Editing an antibody Fv against a STAS domain-containing protein

The target was a STAS domain-containing protein from Gammaproteobacteria (its residues carry no prefix): MVVDIYNIRLPNRFDFSHHKIFNQEIESLFKQSNVKEIHLDFSQVNYLDSSALGMLVLLSKKNEKLFGAKLSIKGAHGSAFEILEIAQMGRLYAFI

The starting Fv (H: for heavy, L: for light, each chain numbered sequentially) was: VH: QVQLVQSGAEVKKPGASVKVSCKASGYTFTDSLIHWVRQAPGQRLEWMGWIILGDGDTRYSQKFQDRVTITRDTSTTTAYMELSSLRSEDTAVYYCALGFPFKDINPSMIWGQGTMVTVSS VL: DIVMTQSPDSLAVSLGERATINCKSSQSLLNEEYELNLLAWYQQKPGQPPNLLIYWASYLASGVPDRFSGSGSGTDFTLTISSLQAEDVAVYYCHQSYSSPPTFGGGTKVEIK

This is the structural model for those sequences.
Amino acid sequence: MVVDIYNIRLPNRFDFSHHKIFNQEIESLFKQSNVKEIHLDFSQVNYLDSSALGMLVLLSKKNEKLFGAKLSIKGAHGSAFEILEIAQMGRLYAFI
Amino acid sequence: QVQLVQSGAEVKKPGASVKVSCKASGYTFTDSLIHWVRQAPGQRLEWMGWIILGDGDTRYSQKFQDRVTITRDTSTTTAYMELSSLRSEDTAVYYCALGFPFKDINPSMIWGQGTMVTVSS
Amino acid sequence: DIVMTQSPDSLAVSLGERATINCKSSQSLLNEEYELNLLAWYQQKPGQPPNLLIYWASYLASGVPDRFSGSGSGTDFTLTISSLQAEDVAVYYCHQSYSSPPTFGGGTKVEIK
Repeated sequence: MVVDIYNIRLPNRFDFSHHKIFNQEIESLFKQSNVKEIHLDFSQVNYLDSSALGMLVLLSKKNEKLFGAKLSIKGAHGSAFEILEIAQMGRLYAFI
Repeated sequence: QVQLVQSGAEVKKPGASVKVSCKASGYTFTDSLIHWVRQAPGQRLEWMGWIILGDGDTRYSQKFQDRVTITRDTSTTTAYMELSSLRSEDTAVYYCALGFPFKDINPSMIWGQGTMVTVSS
Repeated sequence: DIVMTQSPDSLAVSLGERATINCKSSQSLLNEEYELNLLAWYQQKPGQPPNLLIYWASYLASGVPDRFSGSGSGTDFTLTISSLQAEDVAVYYCHQSYSSPPTFGGGTKVEIK
């Protein structure tokens, strides 16, 4: 299956409780072919924890091996955006 | 904008105690932690311990564990480091730094400005 | 504890020339789960806190000029300044966060020749 942009919508609380759902989404992503861009939709995210940061790093590492797609964080705001900046996620993901 | 603001310089006599504060201003999420690191003049940086701001769990360097106490006040988002039984070799700049507990894969990006503690008779 | 050994202790380099600093850890810093080396480089100028330059051995921190680069894996790491500028005069530290306690190298003082 060929997908130009793969979008992952994240919940209001992006934390460890979302771990299984996020991993299932990543497994679905791995079944795609020739993905060019991966967008993480943070528009609904008001809270995240350090396990969420680890999940973002893991996705970035797996993308390097599989697609080398452009990675974007879309719609991050408020304290979630500040945490993502402190954690240097801008080096791995473009903020849009 | 998240900043770590430390208390001012201290001059102490041998045998006294010092308590340095580190206030997190701006947003700091609850499972973050504050490291305490010191640097004597001309010496390398030396880790003293950390505290998780949310639950107050601490870890201490074996070197300092008998003399250091790290605490926090959740209402003011402030961490404290108290070093007792001061000696002249405790003269150093004491730093706090923001960290994350998950697997230590995230680097520490934000440091306080440092607090000079001078121990002299 | 993981021992971090830097070389040289000091380095004098002409403006515009390449500066190379080495750091060796007493054990591997590779986190196998993330495939990241948990090694950072900090720059420290007199009277200032450390400033992060490089994380995960080779990732350039936000706002750091691209003349700085990091390389290496496992136990051997290198910080390179491709063209030394006057503002790069500082002490540089490597730092591991692989295991507790986190530890720093002894530092390398970089000066203009």

All structures and outcomes here are computed predictions, and none has been checked by experiment.

Step 1 was D to Y at position H:31, in CDR-H1. The aspartate hydrogen-bonded to the side chain and backbone of S50, but sat near the similarly charged D49. Predicted affinity decreased sharply, and no reliable pose emerged. A bulky ring probably could not stand in for a small hydrogen-bond acceptor.

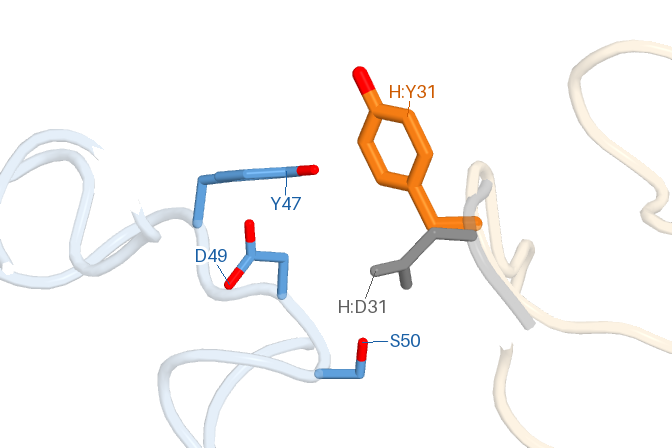
D to Y at position H:31, overlaid on the earlier pose near D49 and S50, with the old side chain gray, the new one orange and target residues blue. In every panel, a dashed line is a polar contact in that particular model; a bond that most other predictions lack is treated as absent in the text.

Step 2 was F to Y at position H:29, whose ring lay against L48, D49, S50, L53 and I83. The variant underperformed the start in silico. Tyrosine reached Y47 and hydrogen-bonded to the L48 backbone but left D49, S50 and L53, so accommodating the hydroxyl may have pulled the ring out of place.

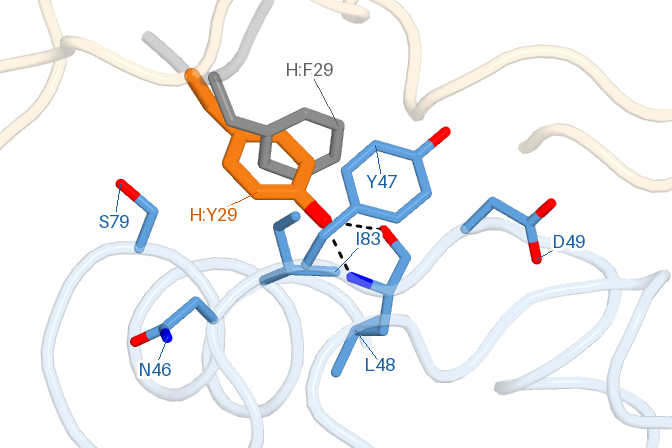
F to Y at position H:29, with Y47, L48, D49 and I83.

Step 3 returned to the aspartate that held S50, with D to H at position H:31. This was a poorer predicted binder than the start. Histidine only grazed Y47, and the Fv shifted on the target. As with tyrosine, losing the bonds to S50 seemed to outweigh any relief from repulsion by D49.

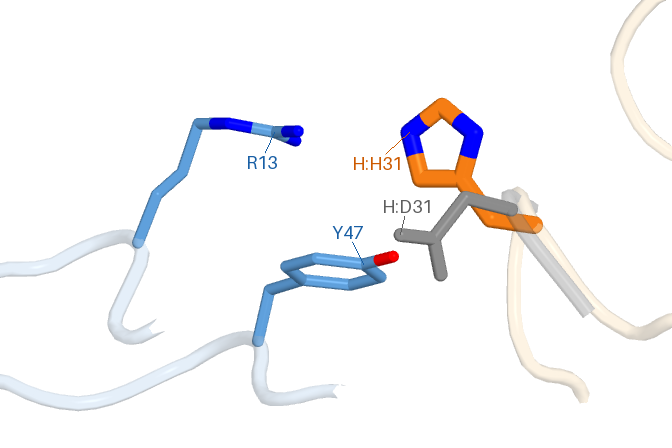
D to H at position H:31, with R13 and Y47.

Step 4 was S to F at position L:62, in CDR-L2, where the serine's backbone hydrogen-bonded to Q88. The edit was predicted to be tolerated, with no real gain, and was not kept. The bond survived and the ring met G90 and R91, but L:Y59 lost R91, perhaps an even trade.

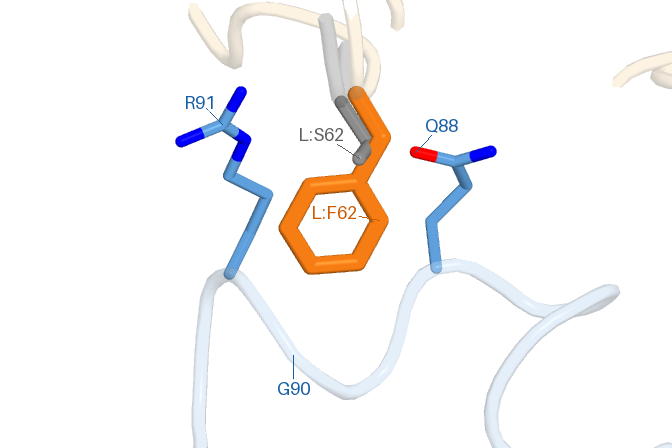
S to F at position L:62, with Q88, G90 and R91.

Step 5 was Y to T at position L:34, in CDR-L1, where the tyrosine covered the helical residues G54, V57 and L58. The variant scored far below the start and had no dependable pose. Glycine leaves a flat patch on a helix that a ring can cover, and threonine was probably too short for that.

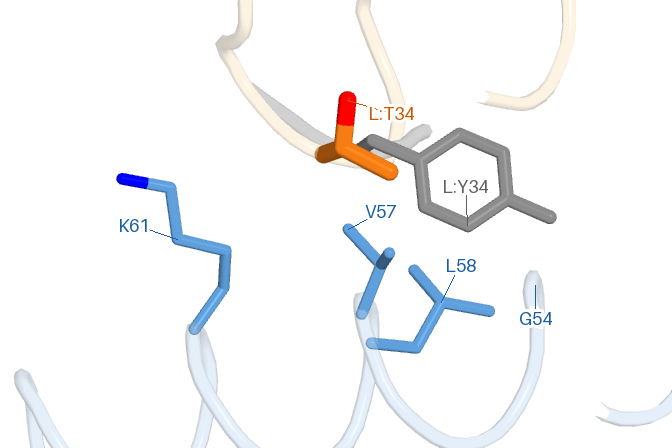
Y to T at position L:34, with G54, V57, L58 and K61.

Step 6 was K to F at position H:103, a CDR-H3 lysine with no lasting target contact. Predicted affinity increased, and this became the best design so far. The ring settled onto L53, G54 and V57, while the H:P101 backbone gained a hydrogen bond to S50. Covering this nonpolar helix face likely supplied the benefit.

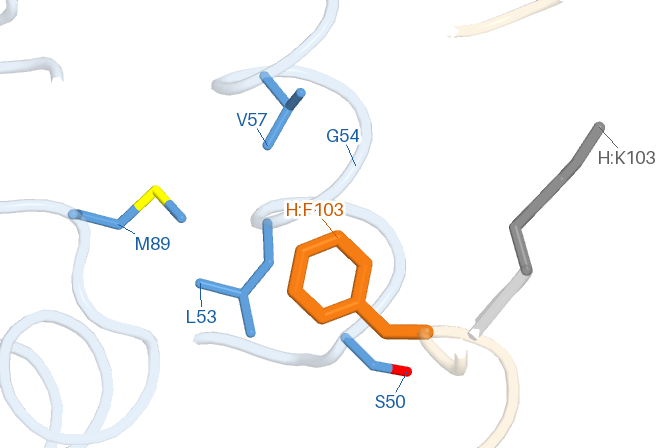
K to F at position H:103, with L53, G54 and V57.

Step 7, with H:F103 carried forward, was Y to W at position L:34, the ring over G54, V57 and L58. The edit was predicted to be very damaging. Tryptophan touched the same residues, so its contacts did not explain the drop. The H:P101 bond to S50 disappeared, and the larger ring may have disturbed the neighbouring fit.

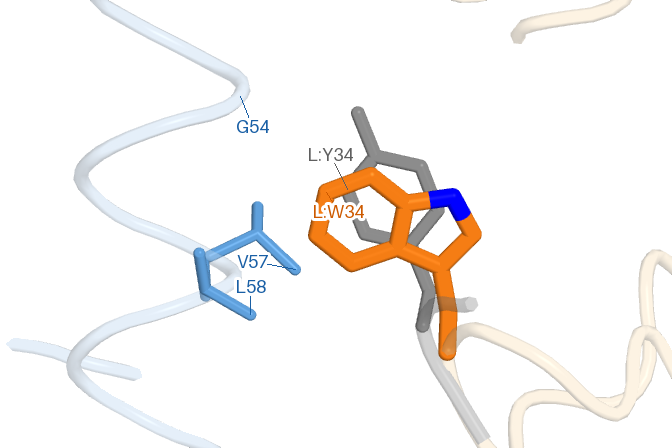
Y to W at position L:34, with G54, V57 and L58.

Step 8 combined T to S at position H:30, I to E at position H:110 and A to H at position L:61. The isoleucine had rested on I86, while the threonine brushed Y47 and the alanine brushed Q88 and R91. The combination scored far below the best design so far. H:S30 hydrogen-bonded to Y47 and L:H61 to Q88, but H:E110 lost I86. Putting a charge beside that hydrophobic residue was a plausible cost, though no edit was isolated.

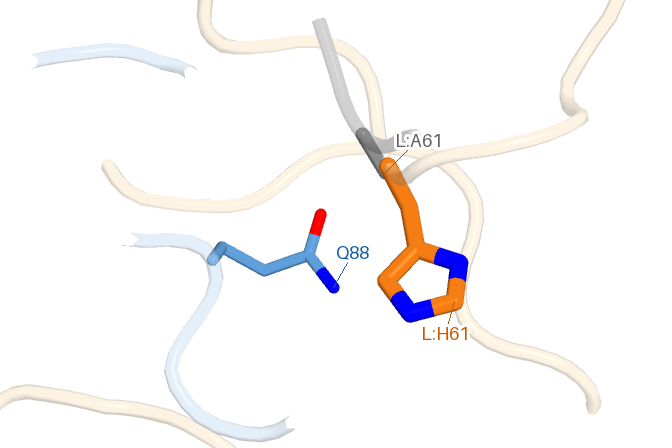
A to H at position L:61, with Q88.

Step 9 was F to L at position H:103, replacing the ring on L53, G54 and V57. Predicted affinity decreased. Leucine made only a glancing contact with G54, suggesting that this site needed the reach and flat face of a ring as well as hydrophobicity.

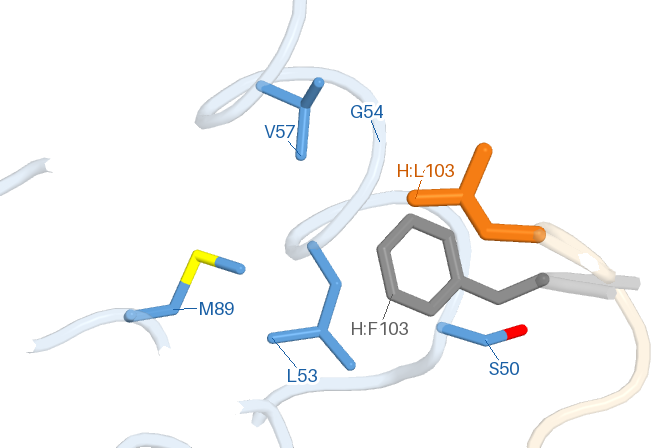
F to L at position H:103, with L53, G54 and V57.

Step 10 was Y to T at position L:55, a framework residue that leaned on Q88 and R91 and hydrogen-bonded to the Q88 backbone. The result was a much poorer predicted binder. Threonine still touched Q88 but lost R91 and the bond, and H:F103 slipped off L53 and G54. Either the ring or its hydroxyl could have been the important loss.

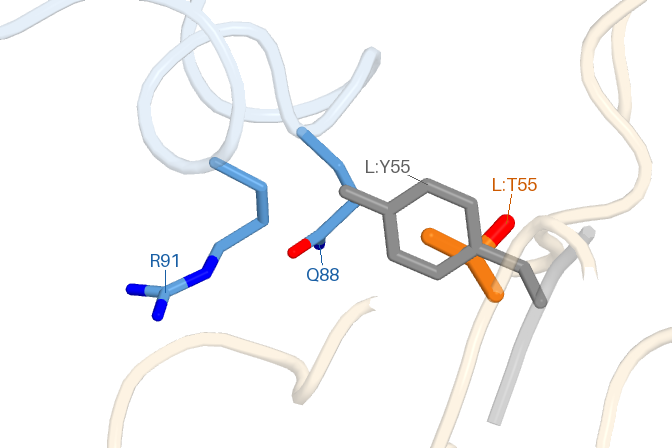
Y to T at position L:55, with Q88 and R91.

Step 11 was A to Q at position L:61, the alanine just within reach of Q88 and R91. The variant underperformed badly in silico. Glutamine hydrogen-bonded to Q88, but L:S62 lost its own bond there, L:W56 left V57 and L:Y59 left L92. A larger residue may have displaced CDR-L2, which would also fit the histidine in step 8.

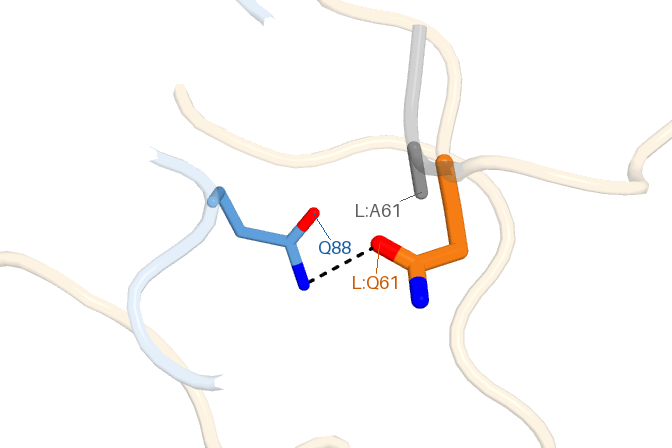
A to Q at position L:61, with Q88.

Step 12 was L to D at position L:60, whose backbone hydrogen-bonded to R91. Predicted affinity was essentially unchanged, and leucine stayed. Aspartate only skimmed Q88 and R91 and formed no salt bridge, so this side chain probably mattered little.

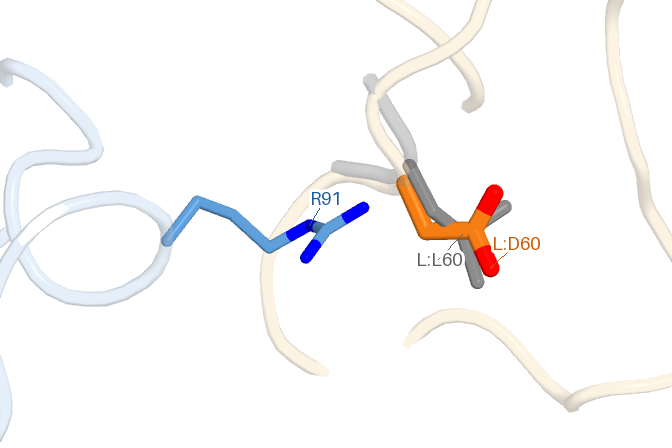
L to D at position L:60, with R91.

Step 13 combined F to L at position H:100, Y to G at position L:34 and L to I at position L:36. The phenylalanine had contacted L53, I83, I86 and A87, the tyrosine G54, V57 and L58, and the leucine K61. Together the edits were predicted to be severely damaging, and the Fv could not be placed with confidence. Removing two interface rings was the likely cause, though the individual costs could not be separated.

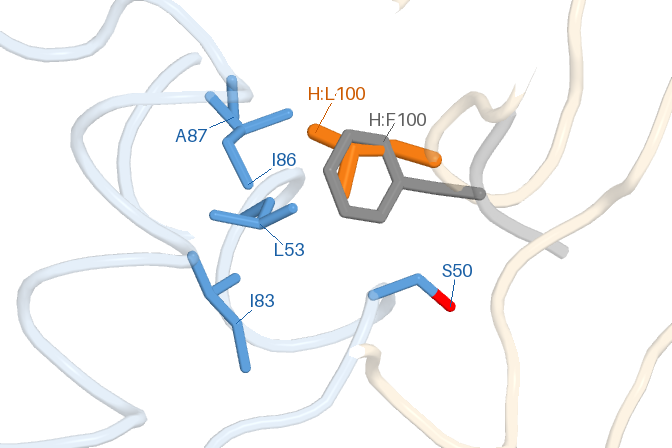
F to L at position H:100, overlaid on the earlier pose with L53, I83, I86 and A87.

Step 14 was Y to F at position L:55, removing the hydroxyl from the tyrosine that bonded to the Q88 backbone and lay against Q88 and R91. It outperformed the best design so far in silico and took its place. Phenylalanine kept both packing partners, and the L:A61 backbone gained a hydrogen bond to R91. Set beside the threonine result, this suggested that the ring did the work and the hydroxyl was dispensable.

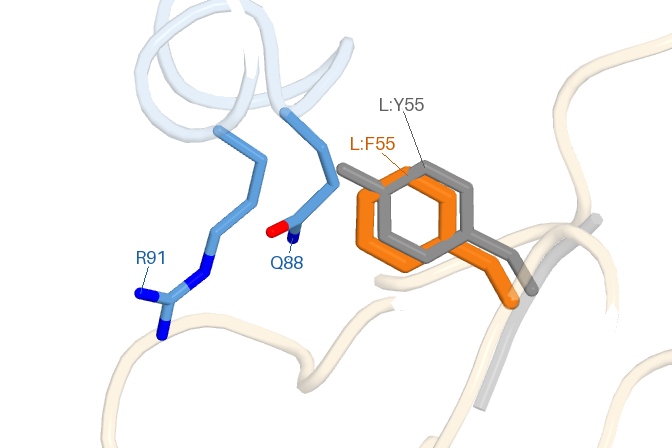
Y to F at position L:55, with Q88 and R91.

Step 15, built on H:F103 and L:F55, combined P to M at position H:101, E to D at position L:33 and Y to F at position L:59. The proline's backbone had bonded to S50, the glutamate grazed L58, and the tyrosine lightly touched K61, E64, R91 and L92. The variant scored below its parent. All three new residues made only faint contacts, and the backbone bond to S50 passed to H:F102. These contacts gave no clear reason for the decline.

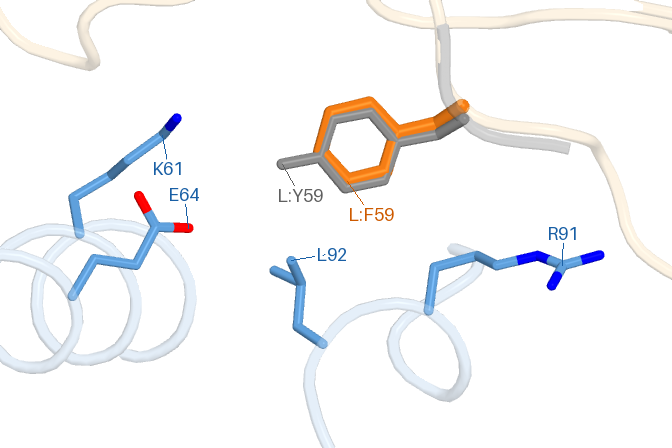
Y to F at position L:59, with K61, E64, R91 and L92.

Step 16 combined D to S at position H:31, Y to L at position L:34 and Y to L at position L:59. H:D31 had touched D49 and bonded to the S50 backbone, L:Y34 covered G54, V57 and L58, and L:Y59 had the same light contacts as before. Predicted affinity decreased steeply. L:L59 met R91, but H:S31 had no stable contact and L:L34 kept only L58. Both losses echoed earlier single edits at those positions, although neither could be blamed alone.

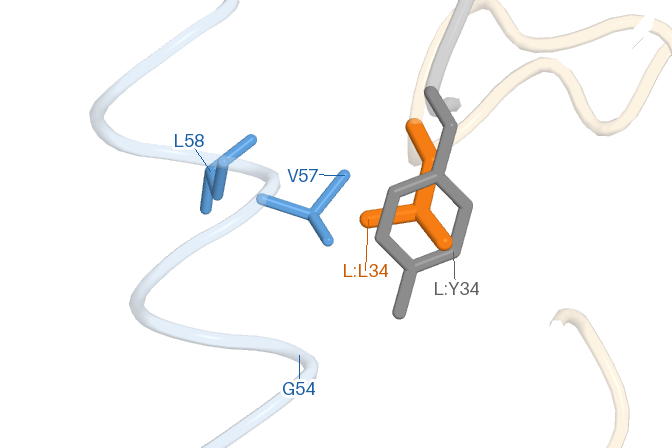
Y to L at position L:34, with G54, V57 and L58.

Step 17 changed CDR-H3 with P to K at position H:101, S to L at position H:108 and M to F at position H:109. The proline's backbone had bonded to S50, the serine had no regular partner, and the methionine only brushed I86 and Q88. The set was predicted to be advantageous, and all three edits were kept. H:F109 pressed against I86, A87 and Q88, whereas H:K101 hardly reached S50 and H:L108 made no consistent contact. H:F102 took over the bond to S50. The new ring was the most obvious explanation, but it was never tried alone.

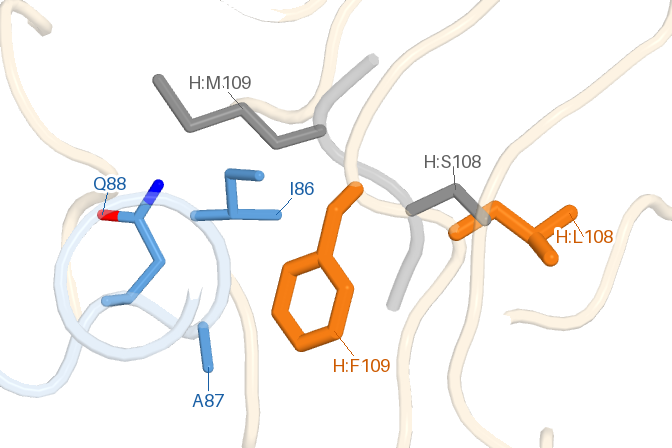
M to F at position H:109 and S to L at position H:108, with I86, A87 and Q88.

Step 18 combined L to F at position H:98, F to N at position H:100 and L to I at position L:60. H:L98 had rested on I86 and H:F100 on S50, L53, I83 and I86, while the L:L60 backbone bonded to R91. This was a far poorer predicted binder than the best design so far. H:F98 and L:I60 preserved their contacts, but H:N100 kept only S50, and H:F103 lost L53 and M89. A small polar residue in that hydrophobic patch was the likeliest culprit, though the other edits may have contributed.

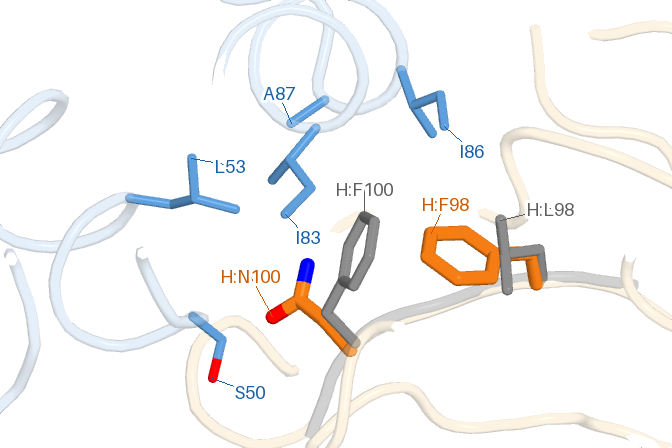
F to N at position H:100 and L to F at position H:98, with S50, L53, I83 and I86.

The best design overall came from step 17 and carried H:K101, H:F103, H:L108, H:F109 and L:F55. It was a far better predicted binder than the start, with a confidently modelled interface.

Its sequence was: VH: QVQLVQSGAEVKKPGASVKVSCKASGYTFTDSLIHWVRQAPGQRLEWMGWIILGDGDTRYSQKFQDRVTITRDTSTTTAYMELSSLRSEDTAVYYCALGFKFFDINPLFIWGQGTMVTVSS VL: DIVMTQSPDSLAVSLGERATINCKSSQSLLNEEYELNLLAWYQQKPGQPPNLLIFWASYLASGVPDRFSGSGSGTDFTLTISSLQAEDVAVYYCHQSYSSPPTFGGGTKVEIK

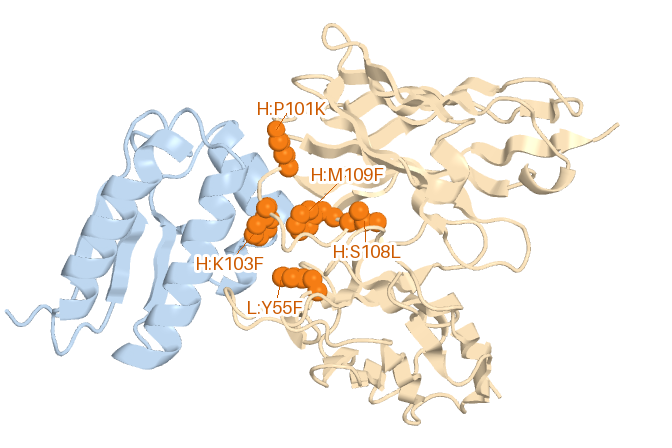
The whole final complex, with the target pale blue, the binder pale orange and side chains that differ from the start as orange spheres.

Against this target, the predictions favored aromatic rings on the largely nonpolar helical surface. That meant phenylalanine at H:100 over L53, I83 and I86, phenylalanine at H:103 over L53, G54, V57 and M89, and tyrosine at L:34 over G54, V57 and L58. Phenylalanine was preferred to tyrosine at H:29, beside L48 and I83, and at L:55, beside Q88 and R91. H:F109 and H:I110 around I86 also looked useful, on the evidence of combined edits only. Among the polar contacts, the predictions favored keeping aspartate at H:31 for its hydrogen bonds to S50, despite the nearby D49.

They disfavored shrinking the central rings, enlarging L:Y34 to tryptophan, putting a larger residue at L:61 and, less certainly, placing polar or charged side chains against I86. A new hydrogen bond was no guarantee of better predicted binding, since the variants that gained one at H:29 or L:61 also lost existing packing and scored lower.